Nanobody design against a Hymenobacter thioredoxin domain-containing protein

Target, a thioredoxin domain-containing protein from Hymenobacter (possibly a single domain): MPFSQLKPPRQAASTDVLLVLLPPTHGEGIASQLASTNASLDRLQTLLEPAIRILRINEASHPAVVSSFHATELPAFVFLRQGIELWRHQGLPDDEAIAPLLLRKINS

Starting nanobody, numbered sequentially along the chain: QVQLVESGGGLVQPRGSLRLSCAASGFVSDIIFYSWYRQAPGKEREMVSTILLSNDGANYSDSVKGRFTISRDNAKNTVYLHMNSLKPEDTAVYYCNAFGPKSQPWGQGTQVTVSS

Computed backbone of the complex, before any changes:
């Protein structure tokens, strides 16, 4: 990824947000999958700061908010700029890791 | 650096109505959603309603569905809670909360008291 696509942070104006809607942790399979996803997102956050902030909303903590997004599958990844949804990706990919997928969408 | 100020609380009779306002100032452009919470004496703070700014999607706790309506005026950066058919159980301090990347501030609250 060329550095020329990384923009300096917008001081005192706005911050781009990658919003991650997470399902509640039920059962061992879901807990393990979410832990792996969260670890990948932590690494991705380091790459994206300060221009893009990853925010996570768990359905257990904010069920009403998650419902309002009308996601067809969780986890869901919603990219927001000044409150406007620019794109989303719903569910985890079958054939690749989530972080490379998200990076491609952010850079496209 | 978003500031929230609630207003509109007061004393009201059962089955009465009130409109709460939450005026937001500062860097409001990044806010993702607003919420109303309430806290009765000796109880935990509980969610009442949310409004998602990207699509104006509104949601409510079961205890207030059909009686309360959340709305906003984007030009005034103000969120409203229209409360109808009030019950003594609605007596609480009502708080506005904003959720965004830079901060998740709370207002200082406004008291609603429904007499019995």
């Amino acid at each position: 990824m060329p550095f020329s696509q990384l923009k300096p942070p917008r001081q005192a104006a706005s911050t781009d947000v990658l919003l991650v809607l997470l399902p509640p942790t039920h059962g061992e399979g879901i807990a393990s999958q979410l832990a792996s996803t969260n670890a990948s997102l932590d690494r991705l956050q380091t790459l994206l700061e300060p221009a893009i902030r990853i925010l996570r909303i768990n359905e257990a903590s904010h069920p009403a908010v998650v419902s309002s997004f009308h996601a067809t599958e969780l986890p869901a990844f919603v990219f927001l700029r000044q409150g406007i949804e620019l794109w989303r990706h719903q569910g985890l990919p079958d054939d690749e890791a989530i972080a490379p997928l998200l990076l491609r969408k952010i850079n496209s | 650096q978003v500031q929230l100020v609630e207003s509109g609380g007061g004393l009201v009779q059962p089955r009465g109505s009130l409109r709460l306002s939450c005026a937001a100032s500062g860097f409001v452009s990044d806010i993702i959603f607003y919420s109303w919470y309430r806290q009765a004496p000796g109880k935990e703070r509980e969610m009442v309603s949310t409004i998602l700014l990207s699509n104006d999607g509104a949601n409510y706790s079961d205890s207030v569905k059909g009686r309360f309506t959340i709305s906003r005026d984007n030009a005034k950066n103000t969120v409203y809670l229209h409360m109808n058919s009030l019950k003594p159980e609605d007596t609480a301090v009502y708080y506005c909360n904003a959720f965004g990347p830079k901060s998740q501030p709370w207002g200082q609250g406004t008291q609603v008291t429904v007499s019995s």

All structures and binding outcomes here are computed predictions, and none is an experimental measurement.

Q: Is the binder with G57->N in CDR2 predicted to be weaker or stronger?

A: Weaker. Glycine only grazes target S68, whereas asparagine rests against it and hydrogen-bonds to its backbone and to target H70. These gains do not explain the loss; perhaps the loop needs glycine's flexibility. The starting design remains the incumbent.

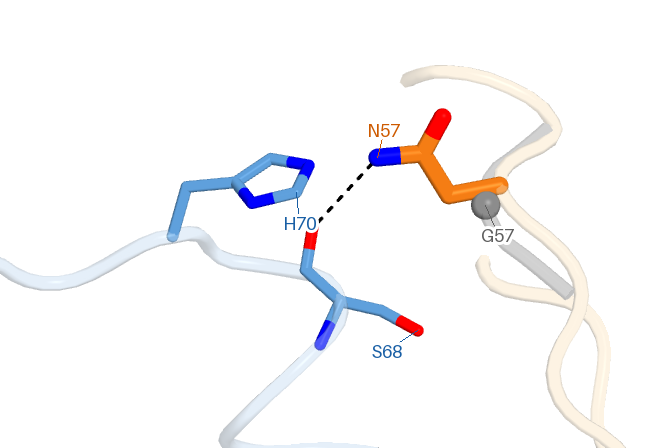
G57->N near target S68 and H70, with the old side chain gray, the new one orange and target residues blue. Each close-up shows one of several predicted models, with close polar atoms joined by dashes; a bond that most other predictions lack is treated as absent in the text.

Q: How is predicted binding affected by F33->L in CDR1 with A58->V in CDR2?

A: Very negatively. F33 lies against target H62 and V65, but leucine keeps only V65. Position 58 trades a faint touch on target S68 for one on H70. The binder shifts, gaining contacts along the target's helix while its F27 and D30 lose target A12, S14 and T15. Neither replacement can be blamed alone, and both are dropped.

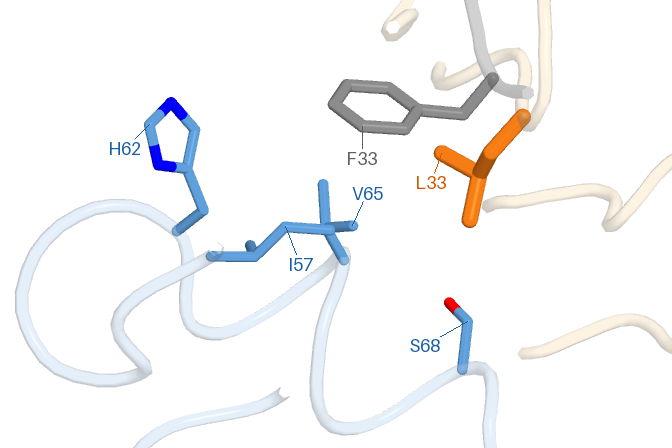
F33->L with target I57, H62, V65 and S68.

Q: Would N55->Y in CDR2 hurt how this binder sticks to the target?

A: Yes, it is predicted to hurt badly. N55 hydrogen-bonds to the backbone of target S68, and with tyrosine the binder cannot be placed reliably. A bulky ring probably cannot reproduce the small amide's bond. N55 stays.

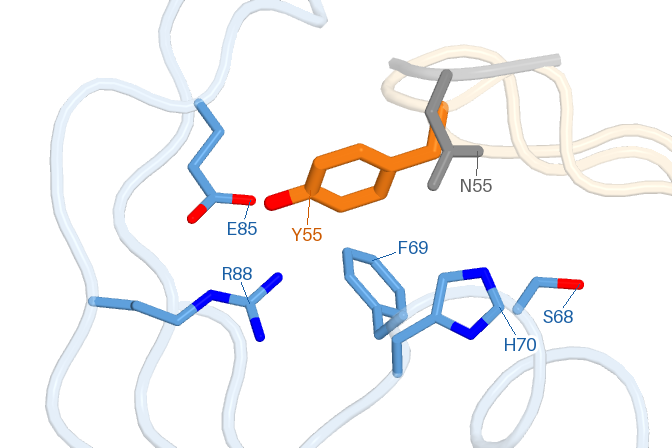
N55->Y laid onto the earlier design's pose, near target S68, F69 and H70.

Q: Does binding get worse or better with L52->S in CDR2 plus K102->E in CDR3?

A: Much worse, most likely. L52 covers target S68 and F69, and K102 hydrogen-bonds to the backbone of target A13. The new design has no dependable binding position. Losing a hydrophobic side chain or reversing a charge could each be responsible, and neither change is kept.

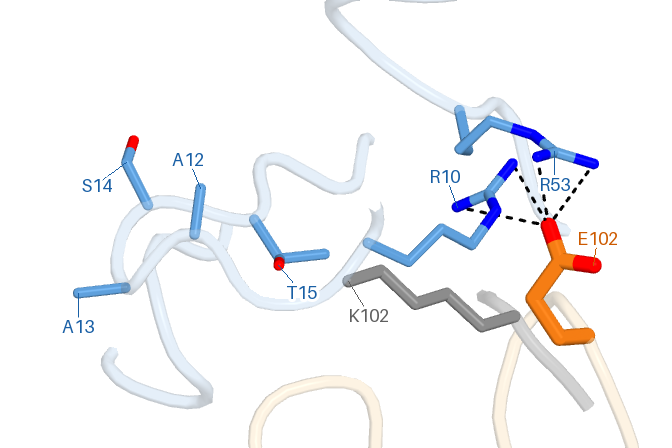
K102->E with target A13, T15 and R53.

Q: Is the design with T50->A in CDR2 and K102->H worse at binding than the incumbent?

A: Yes, it is predicted to be far worse. Alanine retains threonine's contact with target V65 and adds A64, while histidine hydrogen-bonds to target T15 in place of A13. Binder Y37 and M47 reach target H62, but binder F27 and D30 lose target A12, S14 and T15. That trade may be unfavorable, and the pair is discarded.

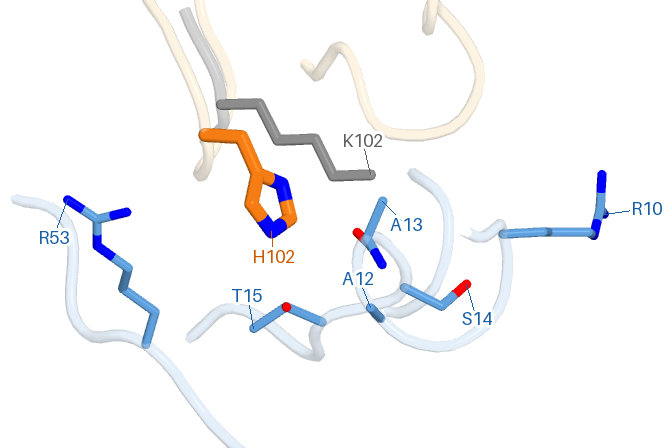
K102->H with target A13, S14 and T15.

Q: Weaker or stronger: the binder with G57->Q and A58->Y?

A: Much weaker, by prediction. Both original residues merely brush target S68, and enlarging them leaves the binding arrangement uncertain. This part of CDR2 may have little room beside the target's helix, though the two effects cannot be separated. The incumbent stands.

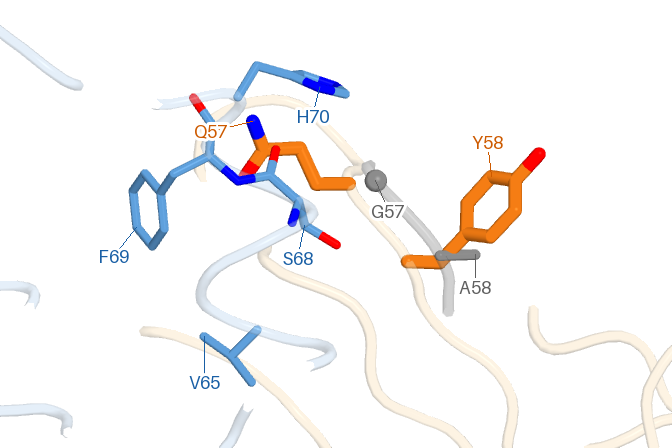
G57->Q and A58->Y laid onto the earlier design's pose, near target S68, F69 and H70.

Q: How is binding affected by F33->Y together with F99->K in CDR3?

A: Very negatively, in the prediction. F33 meets target H62 and V65, and F99 sits on the strand residues L55 and I57 of the target. No trustworthy complex emerges after the change. Bringing a hydroxyl and a charge onto this largely hydrophobic surface is plausibly costly, though either might dominate. Both phenylalanines stay.

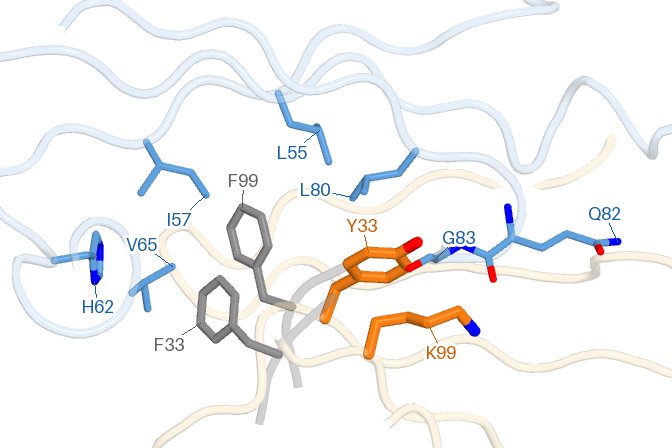
F33->Y and F99->K with target L55, I57, H62 and V65.

Q: Would T50->W hurt the binder's hold on the target?

A: Yes, it is expected to hurt greatly. T50 nestles against V65 on the target's helix, and with tryptophan the binder finds no reliable position. The large ring probably overfills the space, so threonine is retained.

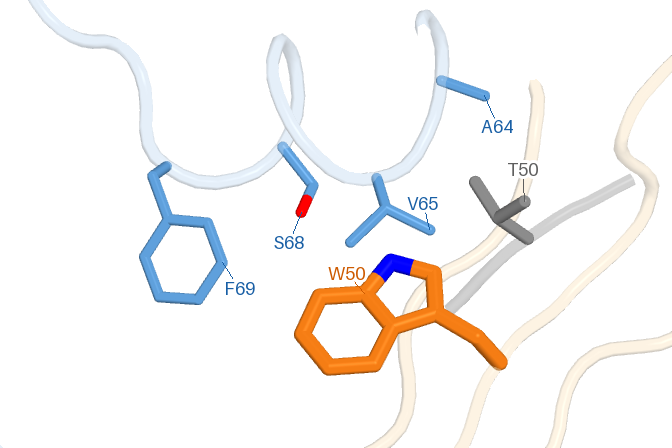
T50->W with target A64, V65, S68 and F69.

Q: Does binding get worse or better with N59->H in CDR2?

A: Far worse, most likely. N59 leans on target A64 and hydrogen-bonds to its backbone and to target S68. With histidine, the binder's placement becomes doubtful. Although the ring is polar too, it probably cannot match the amide's bonding geometry. N59 stays.

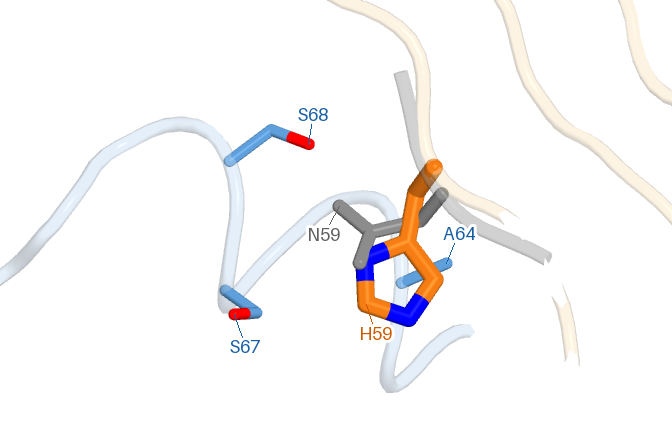
N59->H with target A64, S67 and S68.

Q: Is the T50->S design worse at binding than the incumbent?

A: Yes, it is computed to be far worse. Serine keeps the hydroxyl but lacks the methyl group that may support threonine's contact with target V65, and no convincing complex forms. Since tryptophan also fares badly, as does alanine in a pair, the site seems to need threonine's particular size and shape. T50 stays.

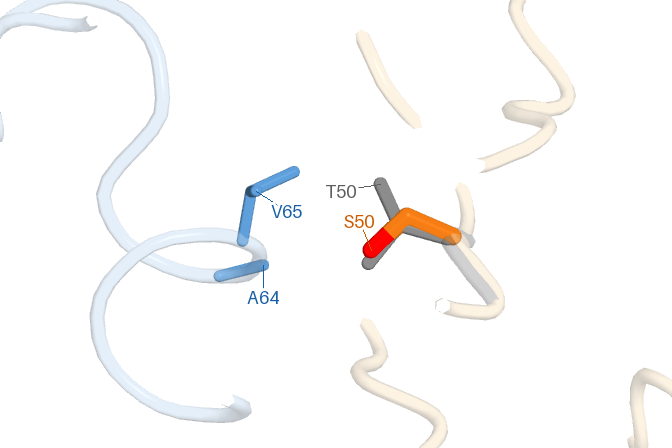
T50->S laid onto the earlier design's pose, near target A64 and V65.

Q: Weaker or stronger: the binder with L52->V?

A: Stronger, as predicted here. Valine contacts target S68 and F69 just as leucine does, and the backbone of binder G57 gains a hydrogen bond to S68. The shorter, still hydrophobic side chain may let CDR2 settle closer to the helix. This design becomes the incumbent.

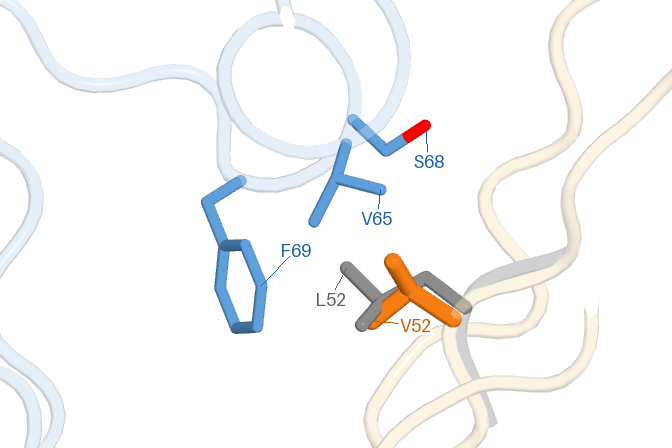
L52->V with target V65, S68 and F69.

Q: How is predicted binding affected by G100->E in CDR3?

A: It isn't, really. Glycine and glutamate both only skim target L55, so the charge may point toward solvent. Binder F27 and D30 pick up a contact and a hydrogen bond, respectively, with target S14, to no clear benefit. The incumbent keeps G100.

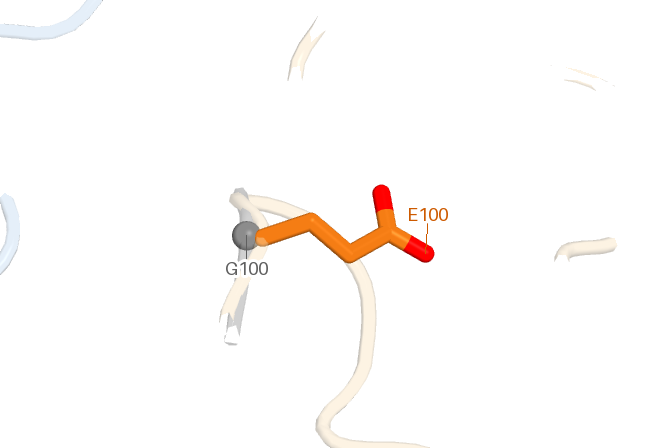
G100->E, with no target residue close enough to be drawn.

Q: Would S54->N in CDR2 hurt how the binder sticks?

A: Yes, it is predicted to hurt severely. S54 lightly borders target F69, L80, G83 and E85, and with asparagine the binder cannot be located with confidence. Faint contacts on several sides may signal a tight space that only a small residue fits. Serine remains.

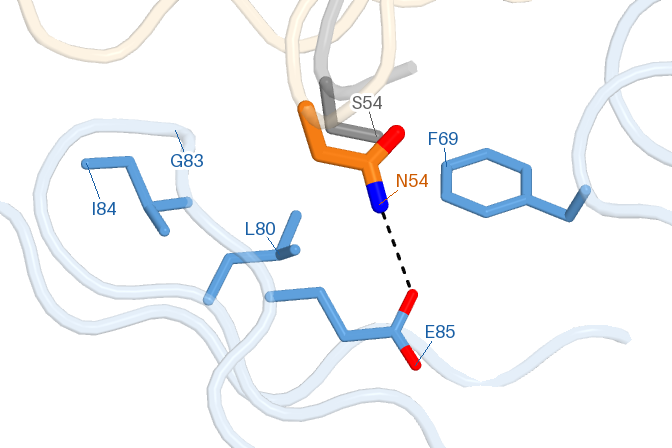
S54->N with target F69, L80, G83 and E85.

Q: Does binding get worse or better with S29->L and I32->V, both in CDR1?

A: Better, most likely. S29 hardly reaches target Q82 and G83, whereas leucine settles against target T15. Position 32 keeps target L19 and L80, gives up V17 and gains L55 and F69. Binder F99 adds target H62, and K102 leans on target R53. Binder G57 loses its bond to target S68, and P101 loses target T15 and its bond to R53. Better hydrophobic fit may outweigh those losses, though neither replacement earns the credit alone. Both join V52 in the new incumbent.

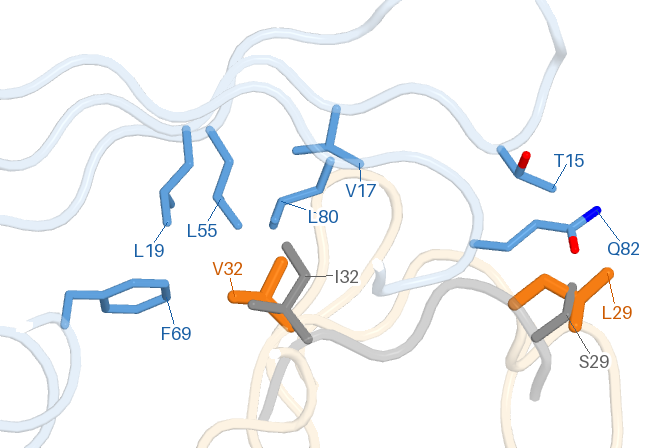
I32->V and S29->L with target T15, L19, L55, F69 and L80.

Q: Is the V52->Y design worse at binding than the incumbent?

A: Yes, far worse in the prediction. Valine fits against target S68 and F69, while tyrosine leaves no credible arrangement of the complex. With valine also beating leucine, the site appears to prefer a compact hydrophobic group. V52 stays.

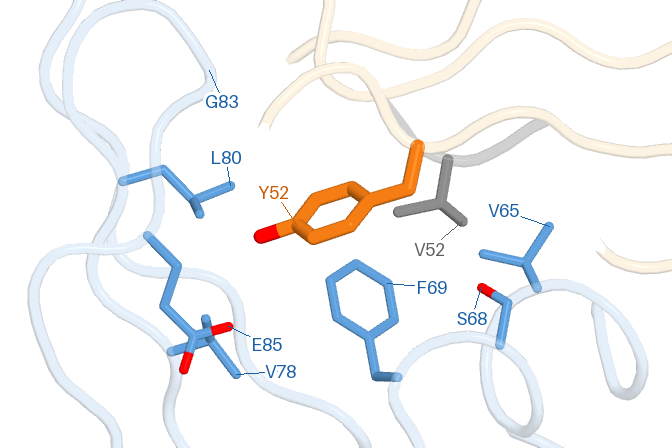
V52->Y with target S68, F69 and L80.

Q: Weaker or stronger: the binder with F33->N and, in CDR2, L53->Y?

A: Predicted to be much weaker. F33 now spans target I57, H62 and V65; asparagine keeps only V65 and hydrogen-bonds to target S68. L53 just grazes target G83, while tyrosine lies across L80, G83 and I84. However, binder T50 slides from target V65 to A64, and N55 and N59 lose their bonds to the target's backbone. Either replacement could be unseating CDR2, and neither is kept.

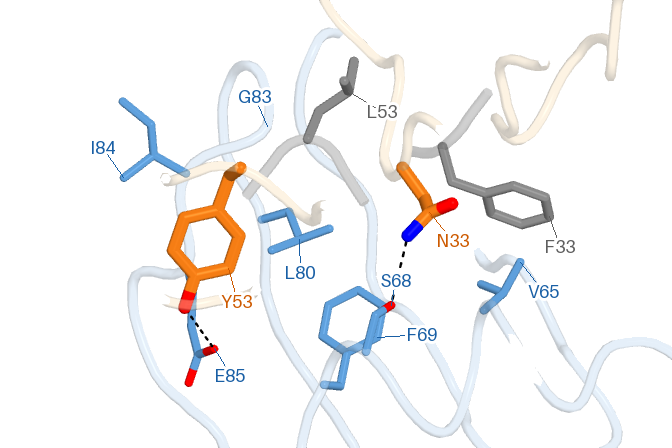
F33->N and L53->Y with target V65, S68, L80, G83 and I84.

Q: How is predicted binding affected by G100->V?

A: Very negatively. Glycine skims target L55, and valine makes no lasting contact. Binder D30 gains a salt bridge to target R53, while K102 loses its contact there. Glutamate is tolerated at this position in an earlier design, so size alone is an unlikely cause; valine's branching near the backbone may distort CDR3. G100 stays.

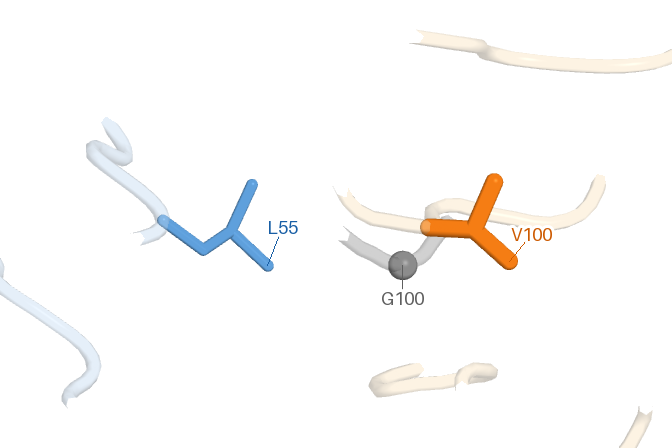
G100->V with target L55.

Q: Would P101->L in CDR3 hurt the binder's grip?

A: Yes, it is expected to hurt a great deal. Leucine touches target V17, R53 and L55 just as proline does, though binder K102 loses R53. The contacts explain little, and proline's rigidity may be what holds the loop in shape. The incumbent is unchanged.

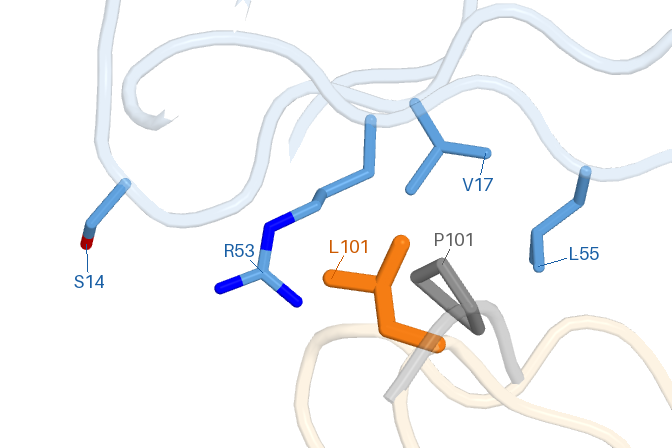
P101->L with target S14, V17, R53 and L55.

The best design overall carries S29->L, I32->V and L52->V. It has a confidently modelled interface and is predicted to bind far better than the start.

Final sequence: QVQLVESGGGLVQPRGSLRLSCAASGFVLDIVFYSWYRQAPGKEREMVSTIVLSNDGANYSDSVKGRFTISRDNAKNTVYLHMNSLKPEDTAVYYCNAFGPKSQPWGQGTQVTVSS

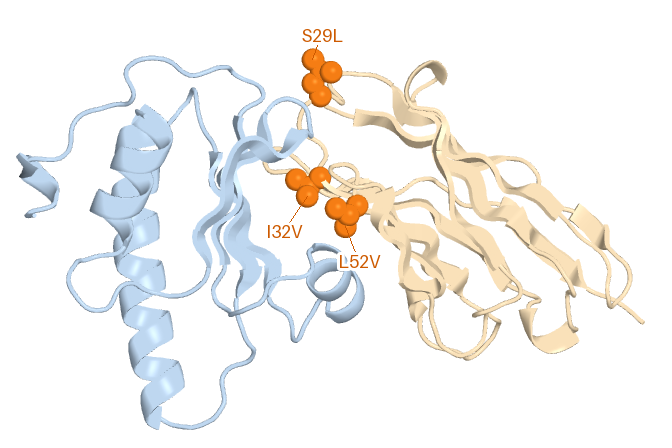
The final complex, with the target pale blue, the binder pale orange and side chains that differ from the start as orange spheres.

For this target, the predictions favor closely fitted hydrophobic side chains. Binder V32 meets target L19, L55, F69 and L80, while F33 and F99 cover target I57 and H62, although these positions are changed only in pairs. Rigid P101 lies over target V17, R53 and L55, and binder F27, L29 and D30 gather around target T15.

Along the target's helix, the predictions favor threonine at binder position 50 against V65, compact valine at 52 against S68 and F69, and asparagines at 55 and 59 to bond with the backbone of S68 and A64. They argue against rings at 50, 52, 55 or 59, shrinking T50, enlarging S54 or G57, and valine at 100. Extra hydrogen bonds alone do not ensure better predicted binding.